User: What is the target, and where does the binder sit on it?

Target sequence: MKIECKKINRTLLVKLYGEIDHHYTEDIRDKIDREFNKQGCNNIILDFEDVGFMDSSGIGMIIGRYKIAQEKGGKACAFGLKDNAKRIFDMSGLNKLIACFQTKEEAINSI

Starting nanobody: QVQLVESGGGLVQPGRSLRLSCAASGYDLSDYLLAWYRQAPGKQRELVASIFGDDIKIYADSVKGRFTISRDNGKNTVYLQMNSLKPEDTAVYYCNVLERNYWGQGTQVTVSS

Predicted complex (target, then binder):
Amino acid sequence: MKIECKKINRTLLVKLYGEIDHHYTEDIRDKIDREFNKQGCNNIILDFEDVGFMDSSGIGMIIGRYKIAQEKGGKACAFGLKDNAKRIFDMSGLNKLIACFQTKEEAINSI
Amino acid sequence: QVQLVESGGGLVQPGRSLRLSCAASGYDLSDYLLAWYRQAPGKQRELVASIFGDDIKIYADSVKGRFTISRDNGKNTVYLQMNSLKPEDTAVYYCNVLERNYWGQGTQVTVSS
């Protein structure tokens, strides 16, 4: 499990890799939150293109980042969900809180 | 062995209330996303409400303002309070723990004059 962060204006782009489960979510939460605050961002874009699996703990991680963006008056969105990760995202109702796009360009343009 | 038991369904008149319960055994619900779904005859199963932790609650537009999802971790139970029931709320209601896709057997809710 690995993440990479990049700042685009006031948006933090977070790329996630591998499997998102209970073993890794706390560390990932901490890293994202520190970068978000350190970089002075309002918005978050989550890149799932290289995520093959996600359980319900991954949903909690995503919801927490949505709340942080909301507290700053910003937006959160996602792109690249497929297979199991898309199923869990949709079944949870998270698509009602966070817009999901197919491509990075679409997600960036929505902010 | 994980078991989910839904209860609280029944036949009620429009405008009345019901409270559904979903009790879990063999699985600690406290750190997981929990959801209620419903399926009416001839329709697809749809999300009604979901809850994560104690403060994130998501509702379908059709039930927002009328239904409330909640949990009691001490009883390892999730609830759905359904107020101002309408005939279109008639369905089998299912509890779900999304991490392992655990499903209960469902409880029938019928709203009819």

Reply: The target is an anti-sigma F factor antagonist from Eubacteriales. Its site is mostly helical, combining hydrophobic Ile59, Ile63, Met91 and Leu97, small residues such as Ser56, Gly60 and Ser92, and charged ones including Asp55, Lys67 and Lys96.

All structures and binding effects here are computed, and only experiments could confirm them. Numbering runs sequentially along each chain, without an antibody scheme. Each step edits the template, meaning the best design so far.

User: What happens on changing the binder's isoleucine 58 to leucine?

Reply: Computed binding goes down. Ile58, in CDR2, rests against target Gly93, Lys96 and Leu97, whereas the leucine variant cannot be placed reliably. The two side chains are the same size, so branching may matter here.

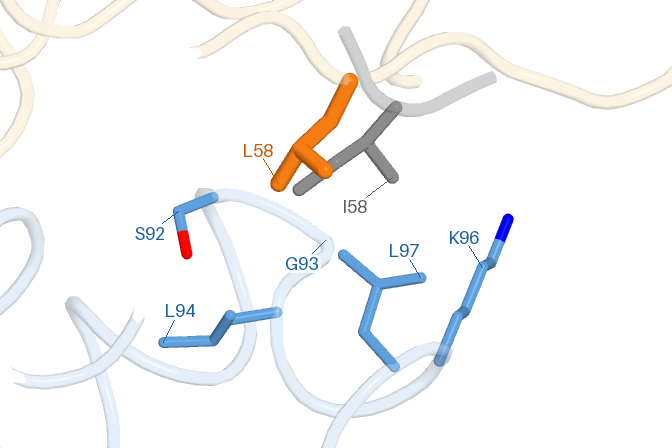
Isoleucine 58 to leucine, with the old side chain gray, the new one orange, and target residues including Gly93, Lys96 and Leu97 blue. Throughout, dashed lines are the polar contacts of just the one model drawn; some don't hold up in repeat predictions, and the text doesn't count them.

User: And isoleucine 58 to phenylalanine?

Reply: This replacement is predicted to be deleterious. No dependable arrangement of the complex emerges. The ring may fit poorly beside target Gly93 and Leu97, suggesting that hydrophobicity alone is insufficient.

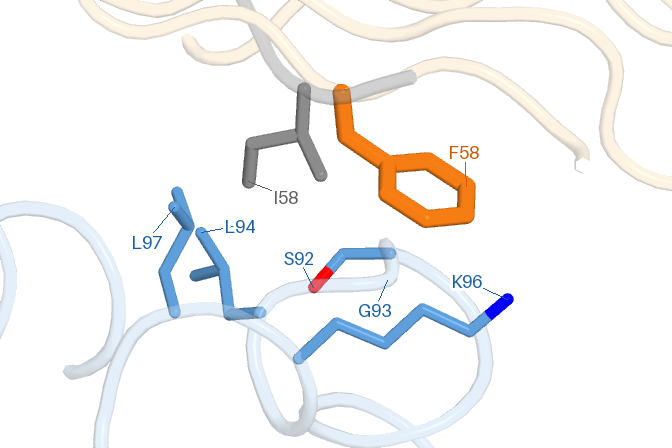
Isoleucine 58 to phenylalanine, with target Gly93, Lys96 and Leu97.

User: What about aspartate 55 to proline with isoleucine 56 to glycine?

Reply: The pair is inferior by the score. In the template's CDR2, Asp55 forms a salt bridge with target Lys67, and Ile56 lies against target Ile63 and Lys67. The variant's position is uncertain. Lost charge, lost packing or an altered loop shape could each be responsible.

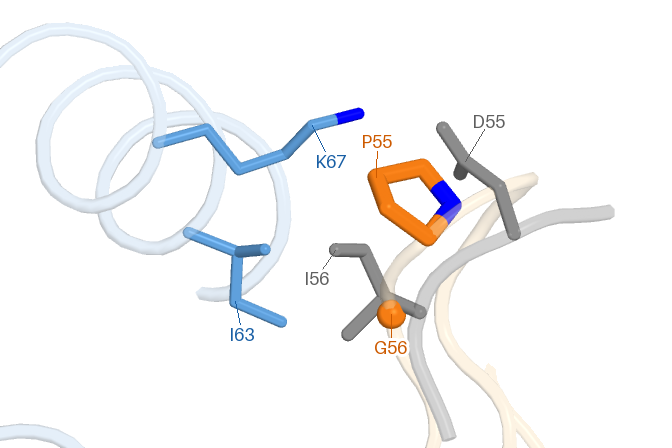
Aspartate 55 to proline and isoleucine 56 to glycine, laid onto the template's pose, with target Ile63 and Lys67.

User: How does leucine 33 to alanine fare with glutamate 99 to serine?

Reply: This step is computed to be unfavorable. Leu33 in CDR1 contacts target Ile59 and Ser92, while Glu99 in CDR3 sits against the like-charged target Asp55. Shrinking Leu33 may cost more than relieving that repulsion gains, but the variant has no reliable placement and the effects cannot be separated.

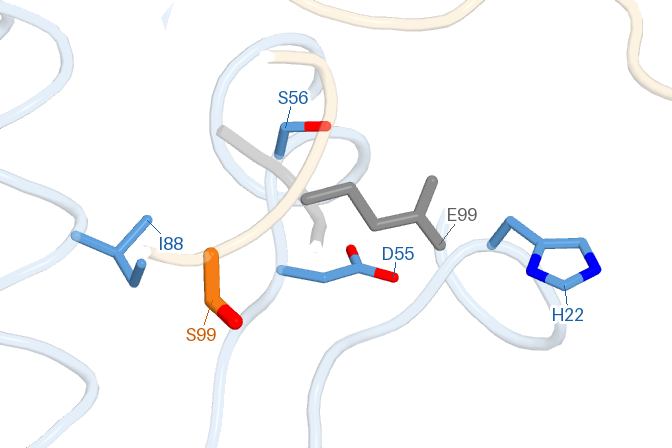
Glutamate 99 to serine, with target His22, Asp55, Ser56 and Ile88.

User: Suppose glutamate 99 to serine comes with phenylalanine 52 to glutamine.

Reply: Computed binding falls. Phe52 in CDR2 covers target Gly60 and Ile63, a nonpolar patch that glutamine may suit poorly. How the variant docks is unclear, and neither replacement can be blamed alone.

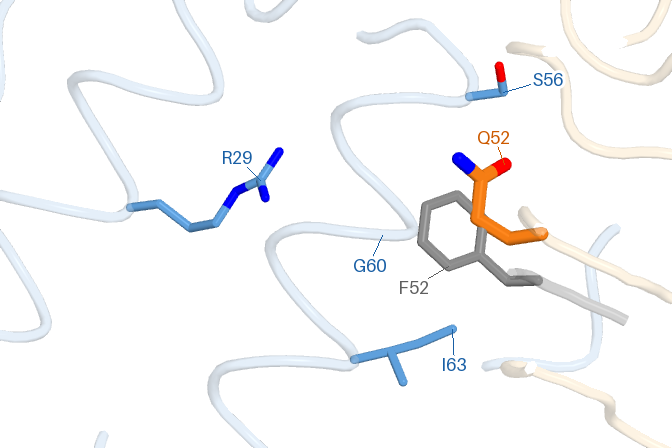
Phenylalanine 52 to glutamine, with target Arg29, Ser56, Gly60 and Ile63.

User: What does phenylalanine 52 to histidine do?

Reply: It is predicted to be deleterious, and the starting design remains the template. Histidine keeps a ring but is more polar, and no trustworthy pose results. The surface at target Gly60 and Ile63 seems to prefer a nonpolar partner.

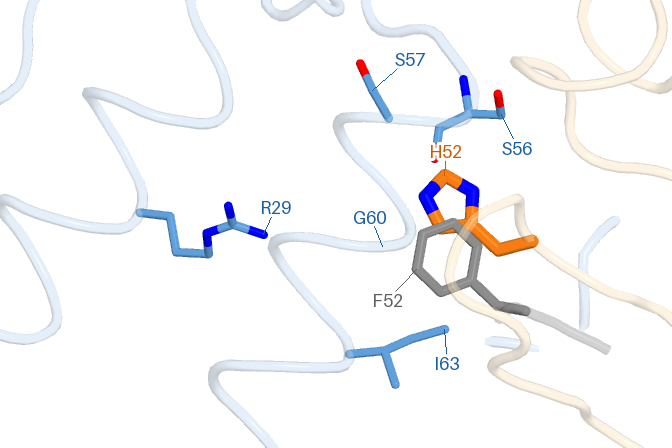
Phenylalanine 52 to histidine, with target Ser56, Gly60 and Ile63.

User: And isoleucine 58 to alanine with arginine 100 to tyrosine?

Reply: Together they lower computed binding. Alanine removes much of the side chain that meets target Gly93, Lys96 and Leu97, while Arg100 in CDR3 has no lasting contact to lose. Lost packing is plausible, but the variant's pose is unresolved and the tyrosine may contribute.

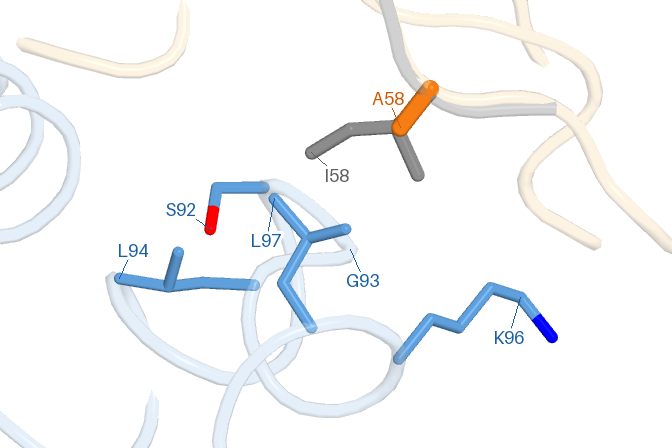
Isoleucine 58 to alanine, laid onto the template's pose, with target Gly93, Lys96 and Leu97.

User: What comes of asparagine 101 to isoleucine?

Reply: It is predicted to be neutral and is not kept. Asn101 in CDR3 only grazes target Arg87 and Met91, and isoleucine finds no consistent partner, so little is lost or gained.

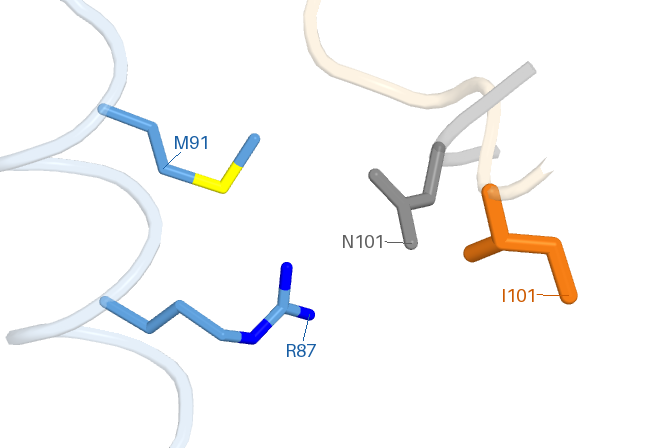
Asparagine 101 to isoleucine, with target Arg87 and Met91.

User: How about phenylalanine 52 to leucine?

Reply: Computed binding goes up, and this becomes the template. The binder shifts, with Leu52 meeting target Ser92 and Leu94 where phenylalanine meets Gly60 and Ile63. Binder Ile56 gains target Tyr66, and binder Asp61 forms a salt bridge with target Lys96. Binder Glu99 leaves the repelling target Asp55 for Ser56, although binder Leu33 loses target Ser92.

Unlike glutamine or histidine, leucine is smaller while staying hydrophobic, which may allow a better seating of the whole interface.

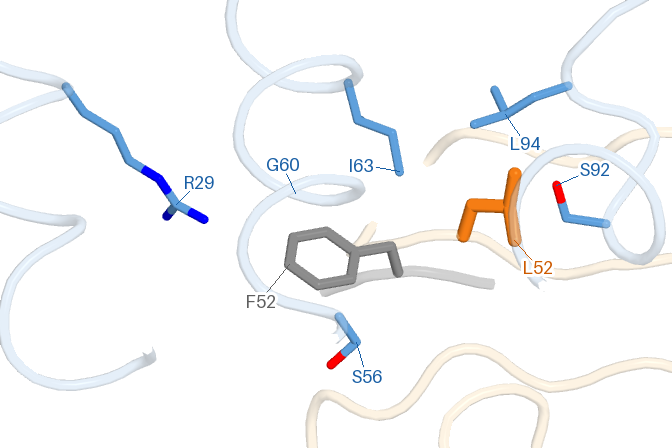
Phenylalanine 52 to leucine, with target Gly60, Ile63, Ser92 and Leu94.

User: What is the effect of leucine 33 to phenylalanine?

Reply: The variant is superior by the score and becomes the template. Phe33 keeps the contact with target Ile59 and also reaches Ile88. The larger ring probably buries more of this hydrophobic surface.

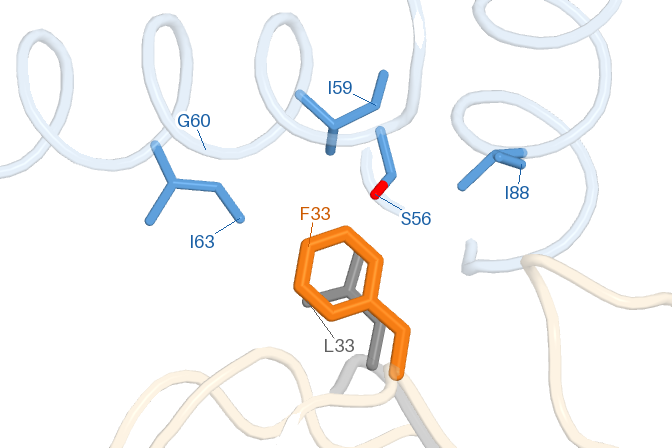
Leucine 33 to phenylalanine, with target Ile59, Ile63 and Ile88.

User: And aspartate 28 to threonine?

Reply: Computed binding is about unchanged, so the template stays. Neither residue at this CDR1 position holds a contact with the target. Binder Tyr37 picks up packing against target Met91, without evident benefit.

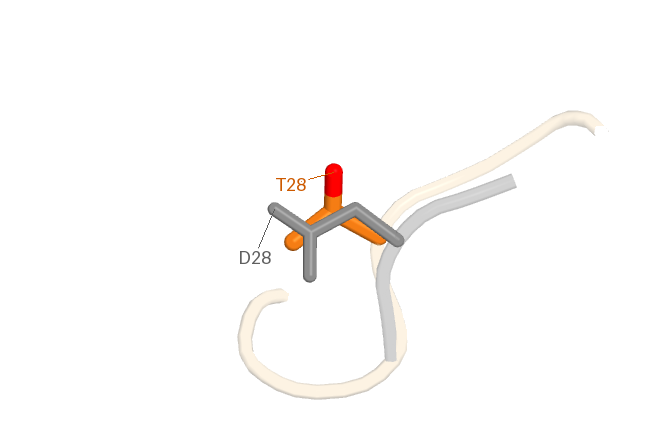
Aspartate 28 to threonine, with no target residue near enough to draw.

User: What happens with leucine 98 to tryptophan?

Reply: Computed binding drops sharply. Leu98 in CDR3 nestles against target Met91 and Ser92 and makes a backbone hydrogen bond to Arg87. Tryptophan trades these for contact with target Ser56. Binder Phe33, Ser50 and Ile58 also lose target Ile88, Ser92 and Leu94, respectively, although binder Ile56 gains Leu97. The double ring may be too bulky to preserve the surrounding fit.

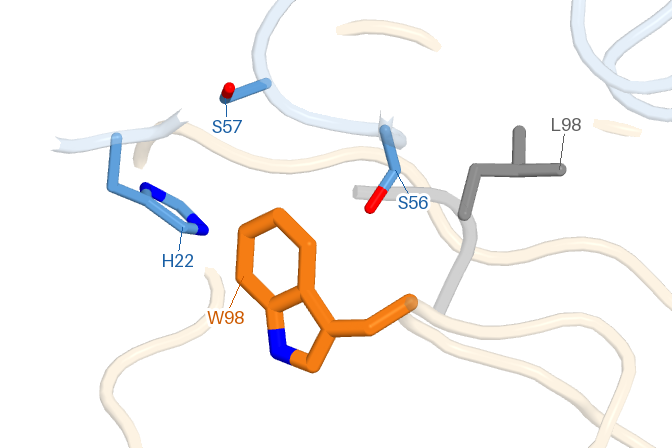
Leucine 98 to tryptophan, with the old binder laid onto the new pose beside target His22, Ser56 and Ser57.

User: What about phenylalanine 33 to serine?

Reply: This is computed to be strongly unfavorable. The ring's packing against target Ile59 and Ile88 gives way to glancing contact with Ser56 and Ile59. Binder Leu52 loses target Leu94, and the salt bridges to target Lys67 and Lys96 disappear. A large hydrophobic residue here appears to support contacts well beyond its own.

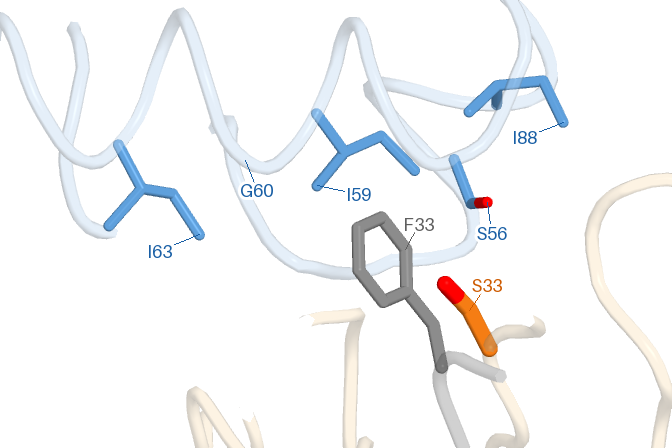
Phenylalanine 33 to serine, with target Ser56, Ile59 and Ile88.

User: How does leucine 98 to tyrosine compare with the template?

Reply: It is about level by the score and is not adopted. The binder nevertheless moves. Tyr98 leaves leucine's partners to lie against target Ser56, Ile59 and Ile63, with backbone hydrogen bonds to Ser56 and Ser57. Binder Phe33 moves from target Ile59 and Ile88 to Gly60, Gly64 and Lys67, and binder Tyr37 loses its hydrogen bond to the target Met91 backbone. Gains and losses seem to cancel.

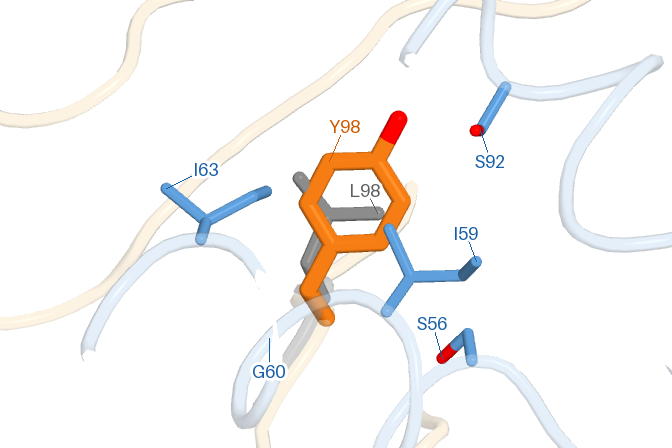
Leucine 98 to tyrosine, with the old binder laid onto the new pose beside target Ser56, Ile59 and Ile63.

User: And tyrosine 59 to phenylalanine?

Reply: The replacement is predicted to be neutral, and Tyr59 stays. Either ring at this CDR2 position only brushes target Lys96, so the hydroxyl seems to contribute little.

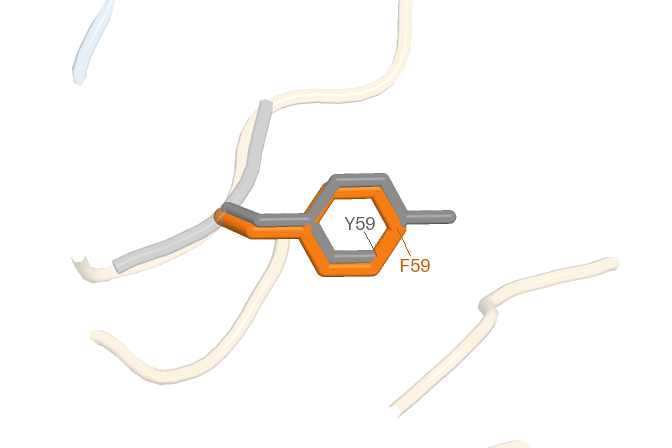
Tyrosine 59 to phenylalanine, with no target residue close enough to show.

User: What follows from leucine 52 to phenylalanine with aspartate 55 to arginine?

Reply: Computed binding goes down steeply. In the template, Leu52 contacts target Ile63, Ser92 and Leu94, and binder Asp55 pairs with target Lys67. The variant has no convincing placement. Arginine would put a positive charge near that lysine, and phenylalanine reverses an earlier gain, so both may contribute.

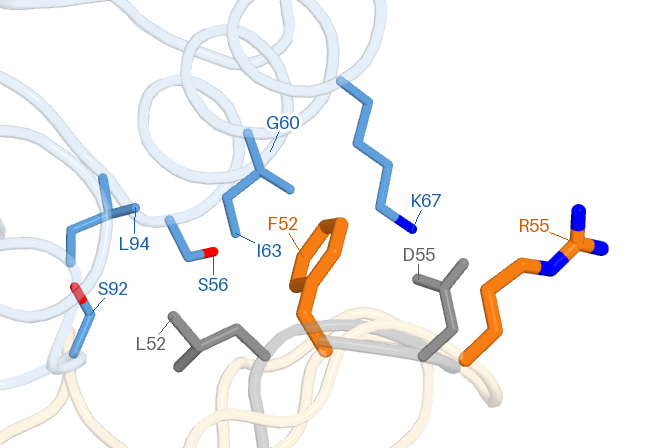
Leucine 52 to phenylalanine and aspartate 55 to arginine, with target Ile63, Lys67, Ser92 and Leu94.

User: And leucine 52 to phenylalanine with leucine 98 to proline?

Reply: This pair is far inferior by the score. Pro98 retains leucine's contacts, while Phe52 keeps target Ile63 but exchanges Ser92 and Leu94 for Gly60. Binder Phe33 loses target Ile88, binder Ser50 loses its packing against target Ser92, and the salt bridge to target Lys96 breaks. New CDR1 contacts with target Ser56 and Ser92 apparently fail to compensate. Phe52 is a plausible cause, but proline's rigidity cannot be excluded.

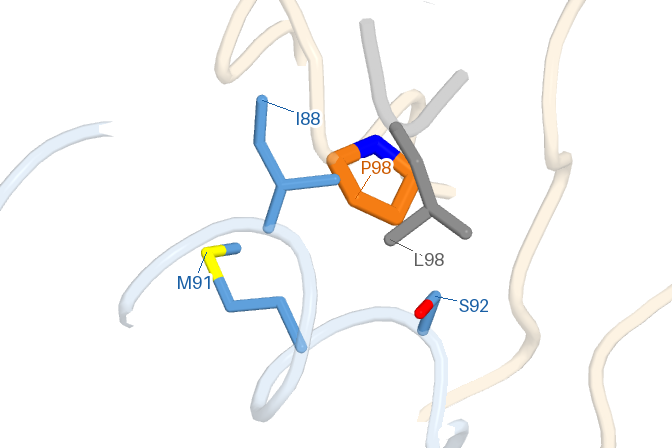
Leucine 98 to proline, with target Ile88, Met91 and Ser92.

User: What about leucine 34 to isoleucine with leucine 98 to tyrosine?

Reply: This step is predicted to be beneficial, and both replacements enter the template. Position 98 again leaves target Arg87, Met91 and Ser92 for Ser56, Ser57, Ile59 and Ile63. Binder Phe33 again moves onto target Gly60, Gly64 and Lys67, and binder Tyr37 loses its hydrogen bond.

Since tyrosine alone is neutral, Ile34 makes the difference in this background. The contacts do not explain why, as neither residue at this CDR1 position steadily touches the target. An effect on the nanobody's internal packing is one possibility.

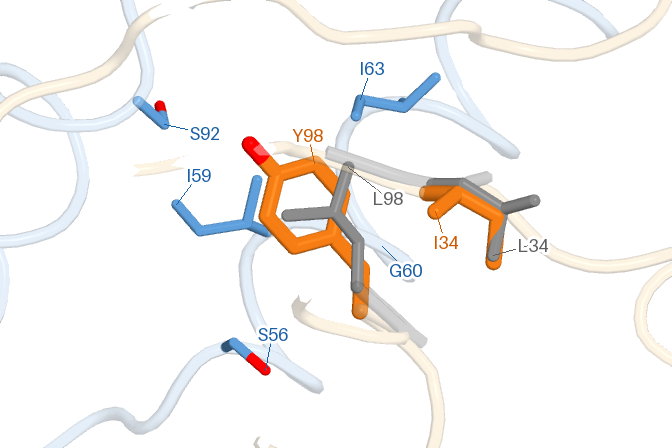
Leucine 34 to isoleucine and leucine 98 to tyrosine, with the old binder laid onto the new pose beside target Ser56, Ile59 and Ile63.

User: Which design is best overall?

Reply: The one carrying Phe33, Ile34, Leu52 and Tyr98. Its computed binding is far above that of the start, and its interface is predicted with confidence.

Its sequence: QVQLVESGGGLVQPGRSLRLSCAASGYDLSDYFIAWYRQAPGKQRELVASILGDDIKIYADSVKGRFTISRDNGKNTVYLQMNSLKPEDTAVYYCNVYERNYWGQGTQVTVSS

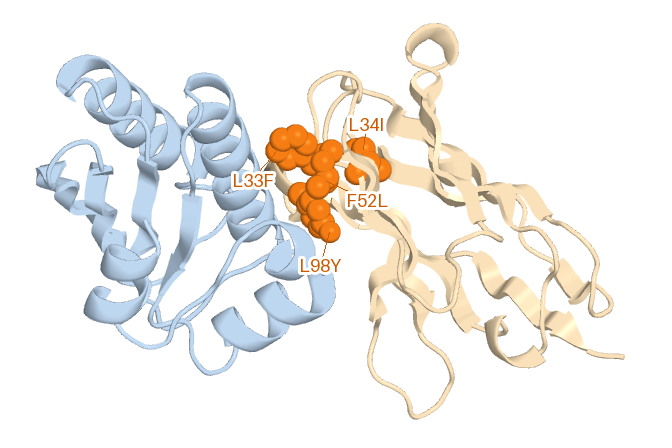
The whole final complex, with the target pale blue, the binder pale orange, and side chains that differ from the start as orange spheres.

User: What does this target want from a binder?

Reply: The predictions favor a hydrophobic center around target Ile63. Binder position 33 does best with phenylalanine, which also covers target Gly60 and Gly64, and position 52 with leucine. Tyrosine at 98, when accompanied by Ile34, is favored over leucine and combines packing with backbone hydrogen bonds to target Ser56 and Ser57.

Around that center, binder Ile56 and Ile58 meet target Leu97, and framework Tyr37 and Leu47 meet target Ser92. Acidic binder residues 55 and 61 pair with target Lys67 and Lys96, while binder Asn96 and Asn101 hydrogen bond to target Ser56.

The predictions disfavor serine at binder position 33, histidine or phenylalanine at 52, leucine or phenylalanine at 58, and tryptophan at 98. Removing the binder's acid at 55 also looks risky, though that evidence comes only from paired replacements.